Substitutions in a minibinder against staphylococcal oligoendopeptidase F

The target is oligoendopeptidase F, a peptide-cleaving enzyme from Staphylococcus, and the sequence used here may cover only one domain. Its site is a mostly helical surface where nonpolar side chains lie among charged ones.

Target sequence: MGLNNIFKDDEAFEAAFKEVENELGKEEQFKGHIGDSAETLYNALELEDTLGTKLEKYNVYAHLKQDQDTTNDKYTGMESRAHQLIIKFSSAWSFLVPEIYKLMKIKFNHL

Starting binder, 73 residues: SELLAQVDFVEDNFSDEVLDEAKKAAKEIADDEGVSDDELDMAYIAFAYLLDAKIGGDFKKTTNELWDVMMGN

Here is the predicted structure of the unmutated complex.
């Protein structure tokens, strides 16, 4: 599998990585609001999916670069940063499913 | 019950791959938070819809269906 199918080069990777870093924090607009409207739910899910998909690509790219050159500290650092950003992303979006099932509890009369 | 009917619907309409991953994700939440059996089923339904939306070609349709499960009449 060619790495160019994921990112053209390391500079493209770094630019895309920075975009996701800048987008973390935007989930705050949805906390406590998942039940406001179908549109609000859709927008939250779309943003989460978009960022998650980008993070998967970063992780794959960094891992394959590391596999190609296990002695280059640059690629070890890229893989470490990708893993750290995935952890931050998971923590930032951890509110989502609990808010969904809280609303389902109200509907199914289990409160 | 309505909850069990929703579980049956999800199991009848989503792929085994989606359902297996949804069960795993719901169990991780249940182990961390100590949820009831009904809350486990609700998390399972939620994860099933979220995962199916990501792999399906009709993201908006699937997310609207989740909205109806959460809030519908």
């Amino acid at each position: 599998m060619g790495l160019n199918n994921i990112f053209k080069d390391d500079e493209a990777f770094e630019a895309a990585f920075k975009e996701v870093e800048n987008e973390l924090g935007k989930e705050e607009q949805f906390k406590g609001h998942i039940g406001d409207s179908a549109e609000t739910l859709y927008n939250a899910l779309e943003l989460e999916d978009t960022l998650g998909t980008k993070l998967e690509k970063y992780n794959v790219y960094a891992h394959l670069k590391q596999d190609q050159d296990t002695t280059n500290d640059k690629y070890t650092g890229m893989e470490s940063r990708a893993h750290q950003l995935i952890i931050k992303f998971s923590s930032a979006w951890s509110f989502l499913v609990p808010e969904i099932y809280k609303l389902m509890k109200i509907k199914f009369n289990h409160l | 019950s309505e909850l069990l009917a929703q579980v049956d619907f999800v199991e009848d309409n989503f792929s085994d791959e989606v359902l297996d991953e949804a069960k795993k994700a719901a169990k991780e939440i249940a182990d961390d938070e100590g949820v009831s059996d009904d809350e486990l089923d609700m998390a399972y339904i939620a994860f099933a819809y979220l995962l199916d939306a990501k792999i399906g070609g009709d993201f908006k349709k699937t997310t609207n269906e989740l909205w109806d499960v959460m809030m519908g009449n």

All structures here are modeled, and every binding outcome is a prediction drawn from those models, not a measurement.

The site has two stretches, one running roughly from target Ile34 to Asp49 and the other from target Val97 to Leu111. The binder meets them mainly with its third and fourth helices. Each round makes one or more substitutions in the best design so far, called the parent, and compares the variant with it.

Round 1 tests Leu50Glu + Val69Ala, and predicted affinity falls far below the parent's. In the parent, binder Leu50 in helix 3 rests against target Leu45 and Ile100, while Val69 in helix 4 makes a backbone hydrogen bond to target Lys107. The variant has no reliable modeled placement. A carboxylate between nonpolar side chains is a plausible cause, though the two substitutions are not separated.

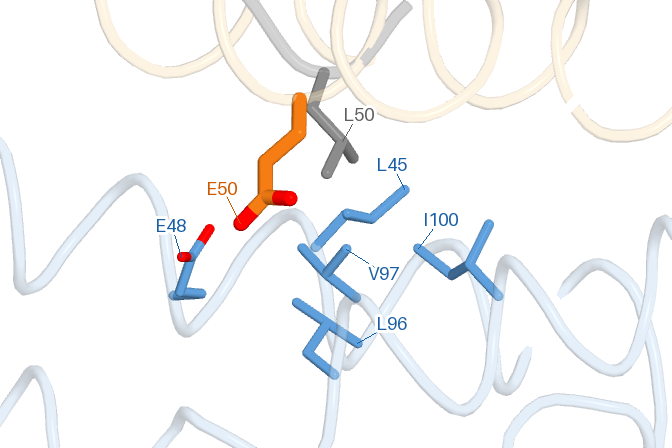
Leu50Glu near target Leu45, Val97 and Ile100, with the old side chain gray, the new one orange and target residues blue, as in all close-ups. Throughout, dashed lines are the polar contacts of just the one model drawn; the text goes by what most predictions agree on, which may be fewer bonds.

Round 2 evaluates Lys54Leu, and the prediction is strongly unfavorable. Binder Lys54, in helix 3, forms a salt bridge with target Glu48 and touches Asp49. Leucine offers those acids no charge or hydrogen bond, which may be why the variant finds no dependable binding position.

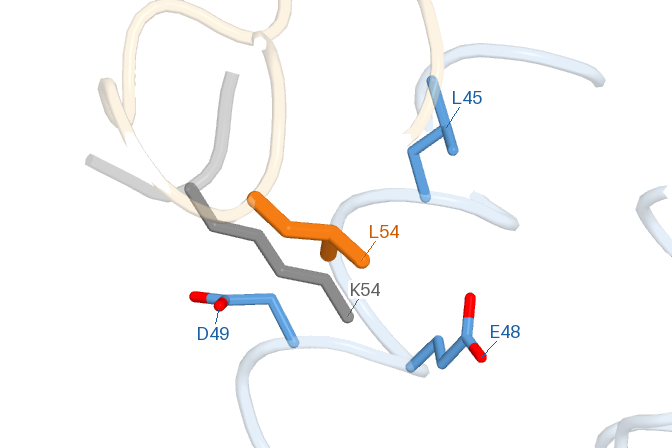
Lys54Leu beside target Leu45, Glu48 and Asp49.

Benchmarked against the parent, the Ala46Trp variant of round 3 ranks far lower for predicted binding. Binder Ala46, in helix 3, touches target Ile100, and tryptophan reaches Val97 as well. New contacts appear elsewhere, but binder Ile29 and Phe47 lose target Val97, and binder Glu33 loses its hydrogen bond to target Tyr101. The rigid indole seems to make room by displacing its neighbors.

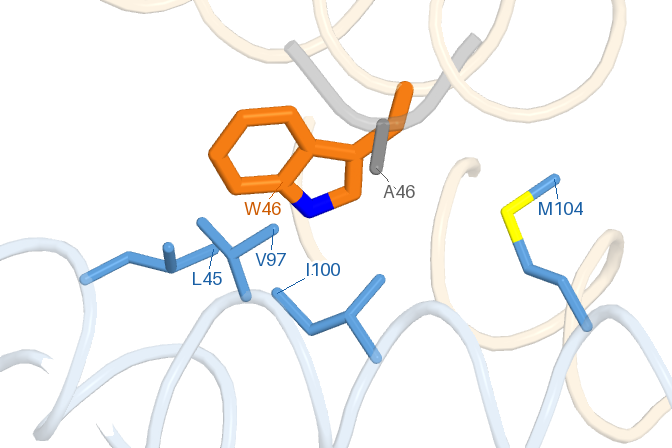
Ala46Trp among target Leu45, Val97, Ile100 and Met104.

Introduced in round 4, Leu3Phe + Glu33Gln + Glu39Arg is predicted to impair binding severely. In the parent, Leu3 in helix 1 touches target Phe108, Glu33 in helix 2 hydrogen-bonds to target Tyr101, and Glu39 in helix 3 pairs with target Lys105. The variant's position is uncertain. Arginine could repel that lysine, but any of the three substitutions may contribute.

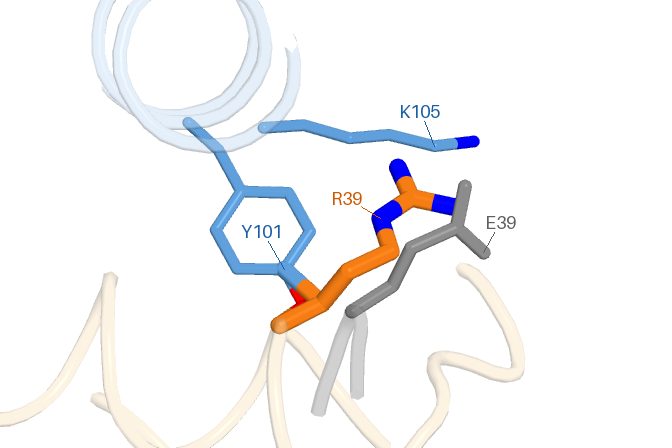
Glu39Arg next to target Tyr101 and Lys105.

With Leu66Ser in round 5, modeled affinity drops sharply. Binder Leu66, in helix 4, lies against target Leu41 and Ile100, linking the two stretches of the site. Small, polar serine probably leaves this greasy space unfilled, and no convincing complex emerges.

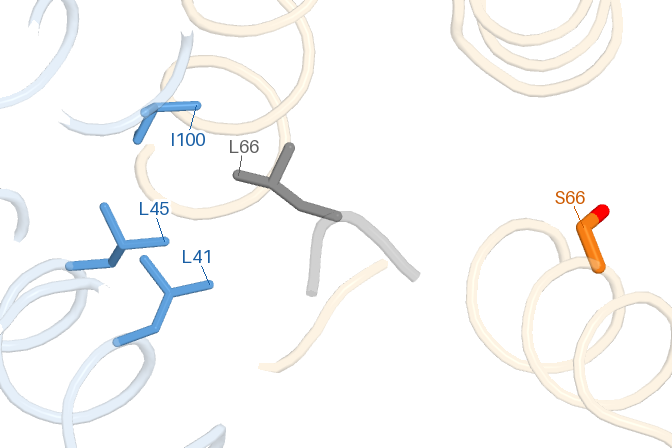
Leu66Ser, with the variant laid onto the parent's pose, near target Leu41, Leu45 and Ile100.

Round 6 assesses Glu39Met + Met71Thr, and the computed verdict is heavily unfavorable. The pair removes the charge that binder Glu39 offers target Lys105 and shortens Met71, which reaches from helix 4 to target Leu103. The variant cannot be placed with confidence, and this round alone cannot say which change matters more.

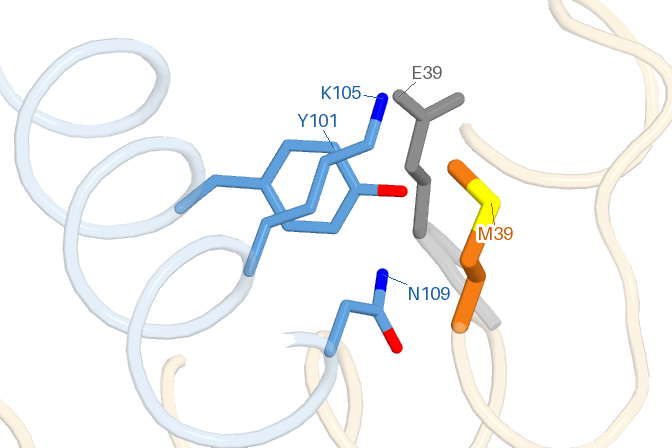
Glu39Met near target Tyr101, Lys105 and Asn109.

Against the parent, round 7's Leu66Phe ranks much lower in predicted binding. Phenylalanine keeps the nonpolar character that suits target Leu41 and Ile100, yet this variant also lacks a trustworthy pose. Taken with the serine result, this suggests that binder position 66 needs leucine's size and shape as well as its hydrophobicity.

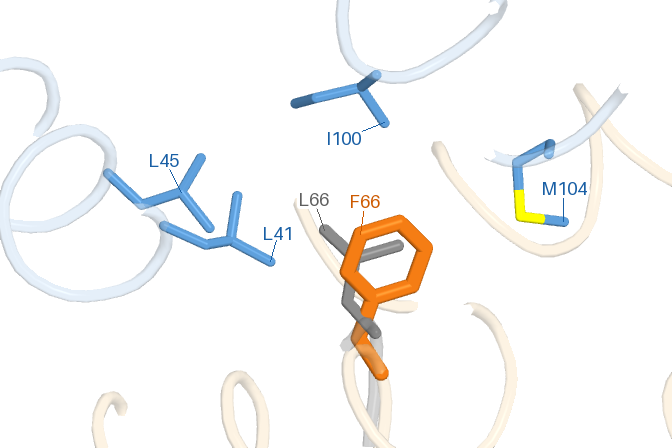
Leu66Phe among target Leu41, Leu45, Ile100 and Met104.

In round 8, Met42Tyr + Phe59Pro has essentially no effect on predicted binding, so the parent stays. In helix 3, tyrosine keeps the methionine's contacts with target Met104, Lys105 and Phe108 and adds Tyr101. In helix 4, Phe59 covers target Tyr42, Leu45, Glu46 and Asp49, whereas proline only grazes Tyr42. A gain may offset a loss, or both changes may be harmless.

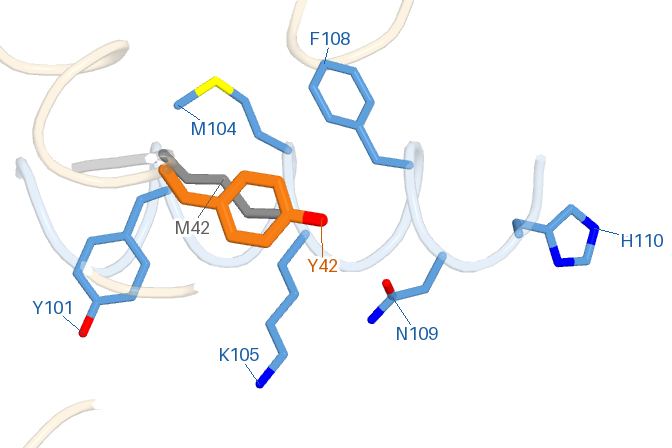
Met42Tyr beside target Tyr101, Met104, Lys105 and Phe108.

Round 9 brings Lys60Leu + Thr63Met + Asp68Tyr, and expected affinity is greatly diminished. All three sit in helix 4, where the parent's Lys60 leans on target Tyr42, Thr63 touches target Leu45, and Asp68 has a backbone hydrogen bond to target Lys107. No clear binding mode remains. Methionine may crowd position 63, but losing two surface charges could matter too.

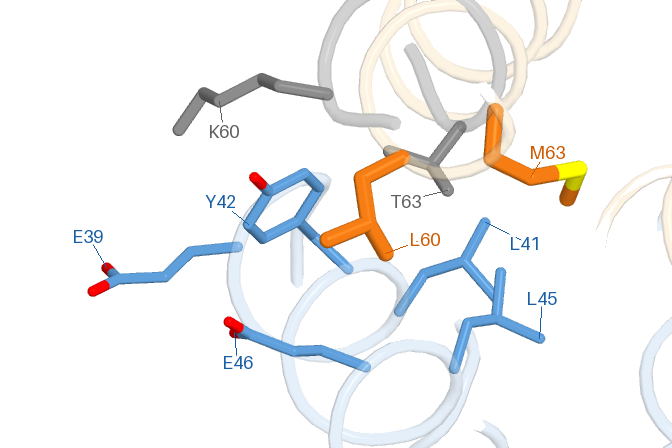
Thr63Met and Lys60Leu near target Leu41, Tyr42, Leu45 and Glu46.

Ile45Phe is evaluated in round 10, and the predicted effect is very unfavorable. Binder Ile45, in helix 3, sits against target Met104. The aromatic ring may be too large for that space or for the binder's own core, but without a credible complex the contacts cannot settle the matter.

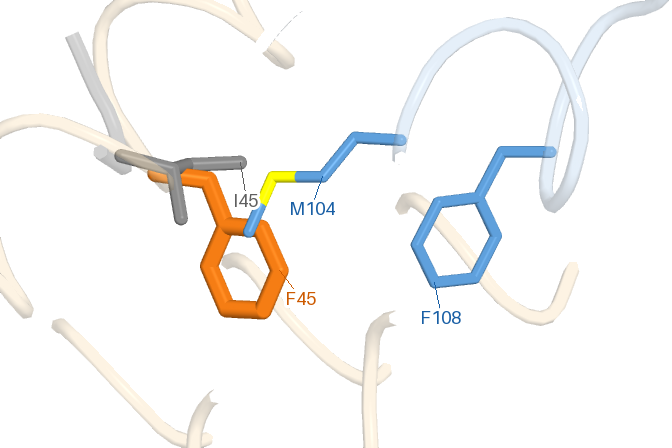
Ile45Phe next to target Met104 and Phe108.

Compared with the parent, the Phe59Val variant of round 11 ranks higher for predicted binding and becomes the new parent. Valine touches the same target residues as phenylalanine: Tyr42, Leu45, Glu46 and Asp49. The smaller side chain may let helix 4 seat more comfortably, and binder Thr63 shifts from target Leu45 to Leu41. Binder Lys54 loses its salt bridge to target Glu48, so that particular bond appears dispensable, and its loss may not be the whole explanation for Lys54Leu.

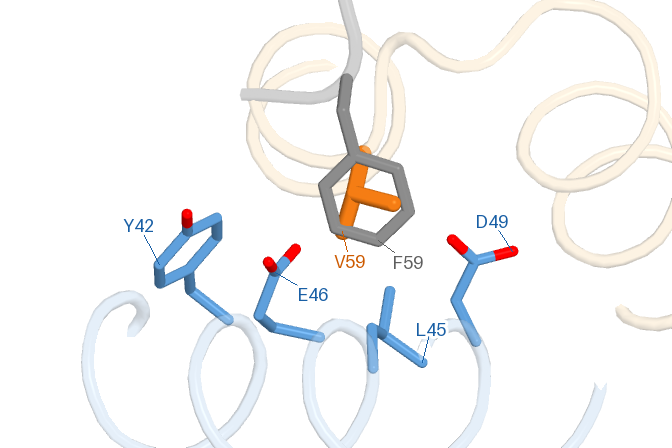
Phe59Val against target Tyr42, Leu45, Glu46 and Asp49.

Added in round 12, Leu40Gln + Ala46Met improves predicted binding, and both substitutions carry forward. Binder position 40, in helix 3, has no lasting target contact with either residue. Met46 extends alanine's contact with target Ile100 to Val97 and Tyr101, perhaps because it can bend where tryptophan cannot. Binder Ile29 moves from target Val97 to Tyr101, and binder Glu39 gives up its salt bridge while gaining a backbone hydrogen bond to target Tyr101. The contacts point to methionine, although it is not tested alone.

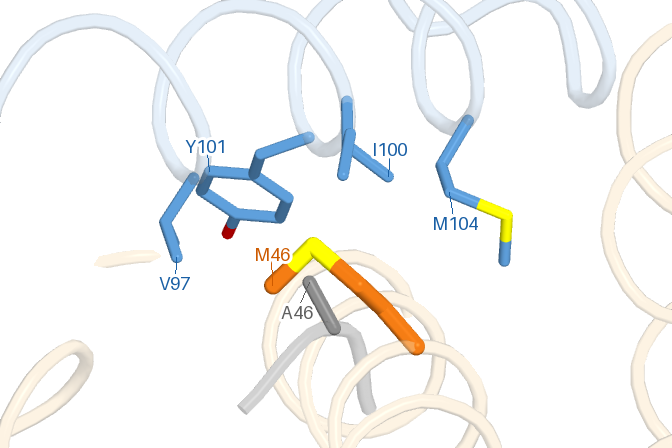
Ala46Met among target Val97, Ile100, Tyr101 and Met104.

For Gln6Phe + Ile45Gln + Met70Thr in round 13, computed affinity is far below the parent's. Binder Gln6, in helix 1, only brushes target Phe108, but Ile45 meets target Met104, and Met70 in helix 4 meets target Leu103 and Met104. Making both of these nonpolar partners more polar may be what leaves the variant without a settled pose.

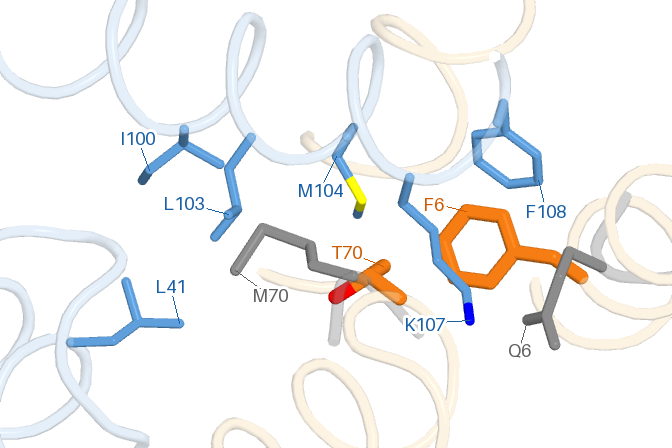
Met70Thr and Gln6Phe near target Leu103, Met104, Lys107 and Phe108.

Round 14 evaluates Glu39Met alone, and the prediction is neutral, leaving the parent unchanged. Methionine keeps the backbone hydrogen bond to target Tyr101 and trades contact with target Lys105 for His110. The negative charge seems unnecessary here. That casts suspicion on Met71Thr in round 6, although the parent in that round still had the Glu39 salt bridge.

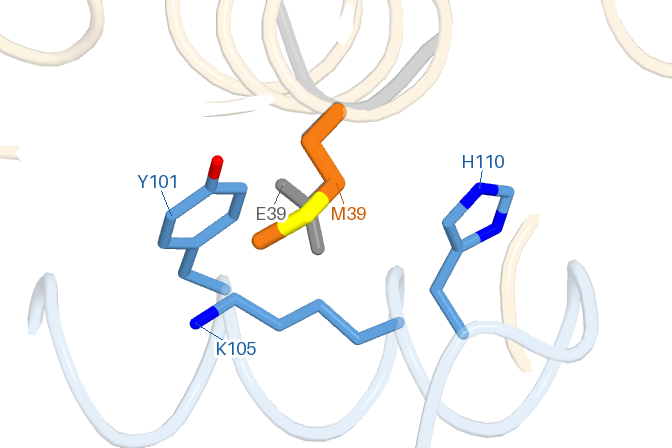
Glu39Met beside target Tyr101, Lys105 and His110.

Set against the parent, round 15's Leu50Ser + Asn73Ser ranks far lower for modeled binding. The binder's last residue, in a loop, skims target Lys107 either way. Ser50, however, loses target Ile100 and hardly reaches Leu45, and binder Val59 and Thr63 also let go of that leucine. Together with round 1, this suggests that position 50 needs a substantial nonpolar side chain.

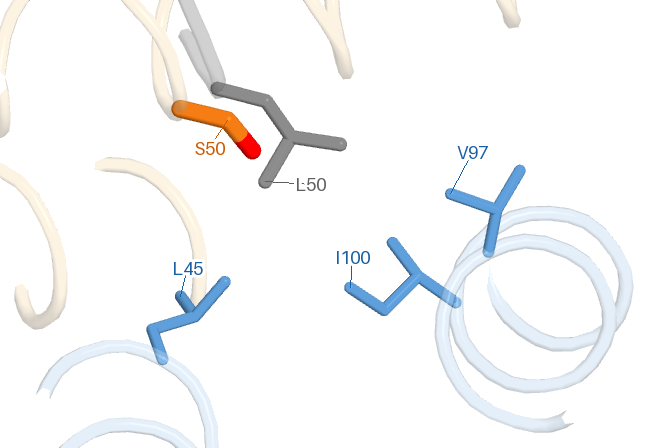
Leu50Ser near target Leu45, Val97 and Ile100.

In round 16, Met46Ile + Leu66Trp + Trp67Thr is predicted to weaken binding drastically, and no reliable complex forms. Isoleucine shortens the side chain spanning target Val97, Ile100 and Tyr101. Tryptophan adds bulk at binder position 66, where leucine lightly touches target Leu41, Ile100 and Met104. Threonine removes the ring that covers target Gly35, Ser37, Ala38 and Leu41. Each is a plausible liability.

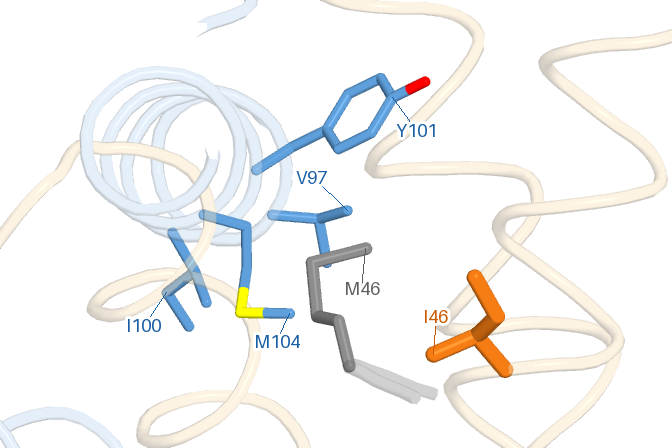
Met46Ile, with the variant laid onto the parent's pose, among target Val97, Ile100, Tyr101 and Met104.

With Val59Phe + Leu66Asn in round 17, predicted affinity falls steeply. The binder adopts a different pose, in which Phe59 touches target Tyr42, Leu45 and Asp49, and Asn66 has no consistent partner. Leu66 makes only light contact in the parent, so its role may include supporting the binder's own helices, though restoring phenylalanine probably costs something as well.

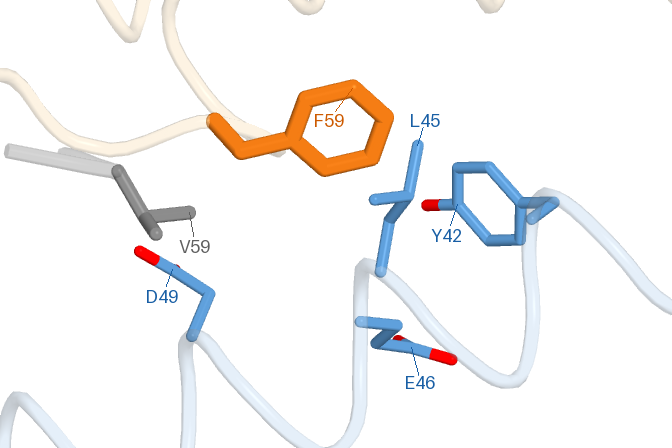
Val59Phe, with the parent laid onto the new pose, near target Tyr42, Leu45, Glu46 and Asp49.

Round 18 assesses Asp31Glu + Met46Ala + Val59Phe, and the computed call is unfavorable. Binder position 31, in helix 2, stays clear of the target, and the other substitutions restore starting residues. Ala46 retains only target Ile100, while binder Ile29 and Ala43 lose target Tyr101. Phe59 adds target Asp49 and the salt bridge from binder Glu39 to target Lys105 returns, but these evidently do not compensate.

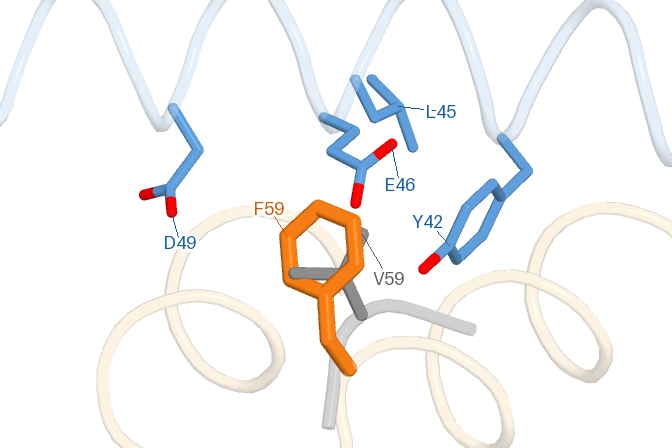
Val59Phe against target Tyr42, Leu45, Glu46 and Asp49.

Benchmarked against the parent, the Ala53Ile + Thr63Ser + Met70Ile variant of round 19 ranks higher for predicted binding, and all three substitutions are kept. Binder Ala53, in helix 3, makes no regular contact, whereas isoleucine reaches target Leu45 and Asp49. Ser63 keeps target Tyr42 but releases Leu41 and Leu45. Ile70 preserves the contacts with target Leu103 and Met104, and binder Met71 gains target Gly35. The new coverage from Ile53 is an appealing explanation, but no variant isolates it.

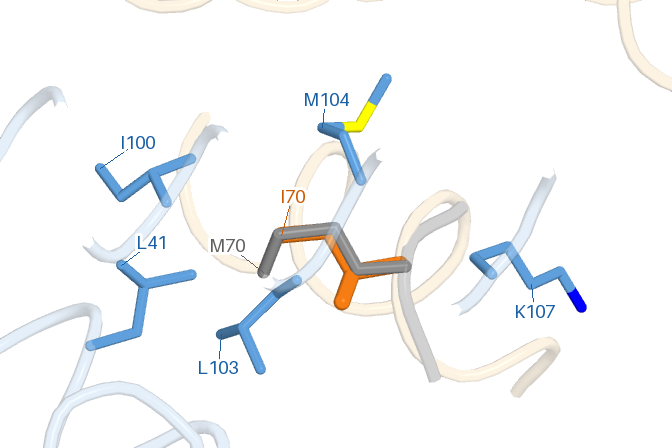
Met70Ile among target Leu41, Ile100, Leu103, Met104 and Lys107.

The round 19 variant is the best design overall. It carries Leu40Gln + Ala46Met + Ala53Ile + Phe59Val + Thr63Ser + Met70Ile, has a confidently modeled interface, and is predicted to bind far better than the starting binder.

Final sequence: SELLAQVDFVEDNFSDEVLDEAKKAAKEIADDEGVSDDEQDMAYIMFAYLLDIKIGGDVKKTSNELWDVIMGN

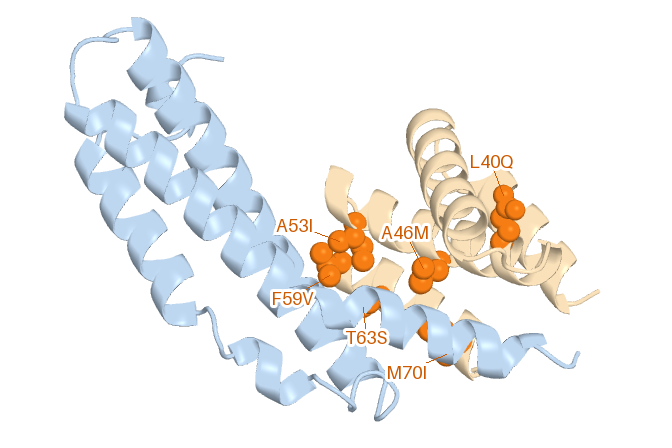
The whole final complex, with the target pale blue, the binder pale orange and side chains that differ from the start as orange spheres.

For this target, the predictions favor closely fitted nonpolar side chains on binder helices 3 and 4. Leu50 bridges target Leu45 and Ile100, Leu66 sits by target Leu41, and flexible Met46 spans target Val97, Ile100 and Tyr101. Compact Val59 and Ile53 cover target Leu45 and its neighbors, with a small residue accepted at binder position 63. Binder Met42, Ile45, Ile70 and Met71 supply nonpolar partners for the patch around target Leu103, Met104 and Phe108, while binder Trp67 covers the region from target Gly35 to Leu41. The evidence is firmest for positions 45, 59 and 66, which are changed alone, and weaker where substitutions come in groups.

The predictions disfavor tryptophan at binder position 46, phenylalanine at 45 or 66, and polar residues at 50 or 66. They favor keeping Lys54 over a leucine near the target's acidic residues, even though neither starting salt bridge survives in the best design, and they tolerate methionine at position 39. Throughout, side chains that fill the available space fare better in the models than those that simply add bulk.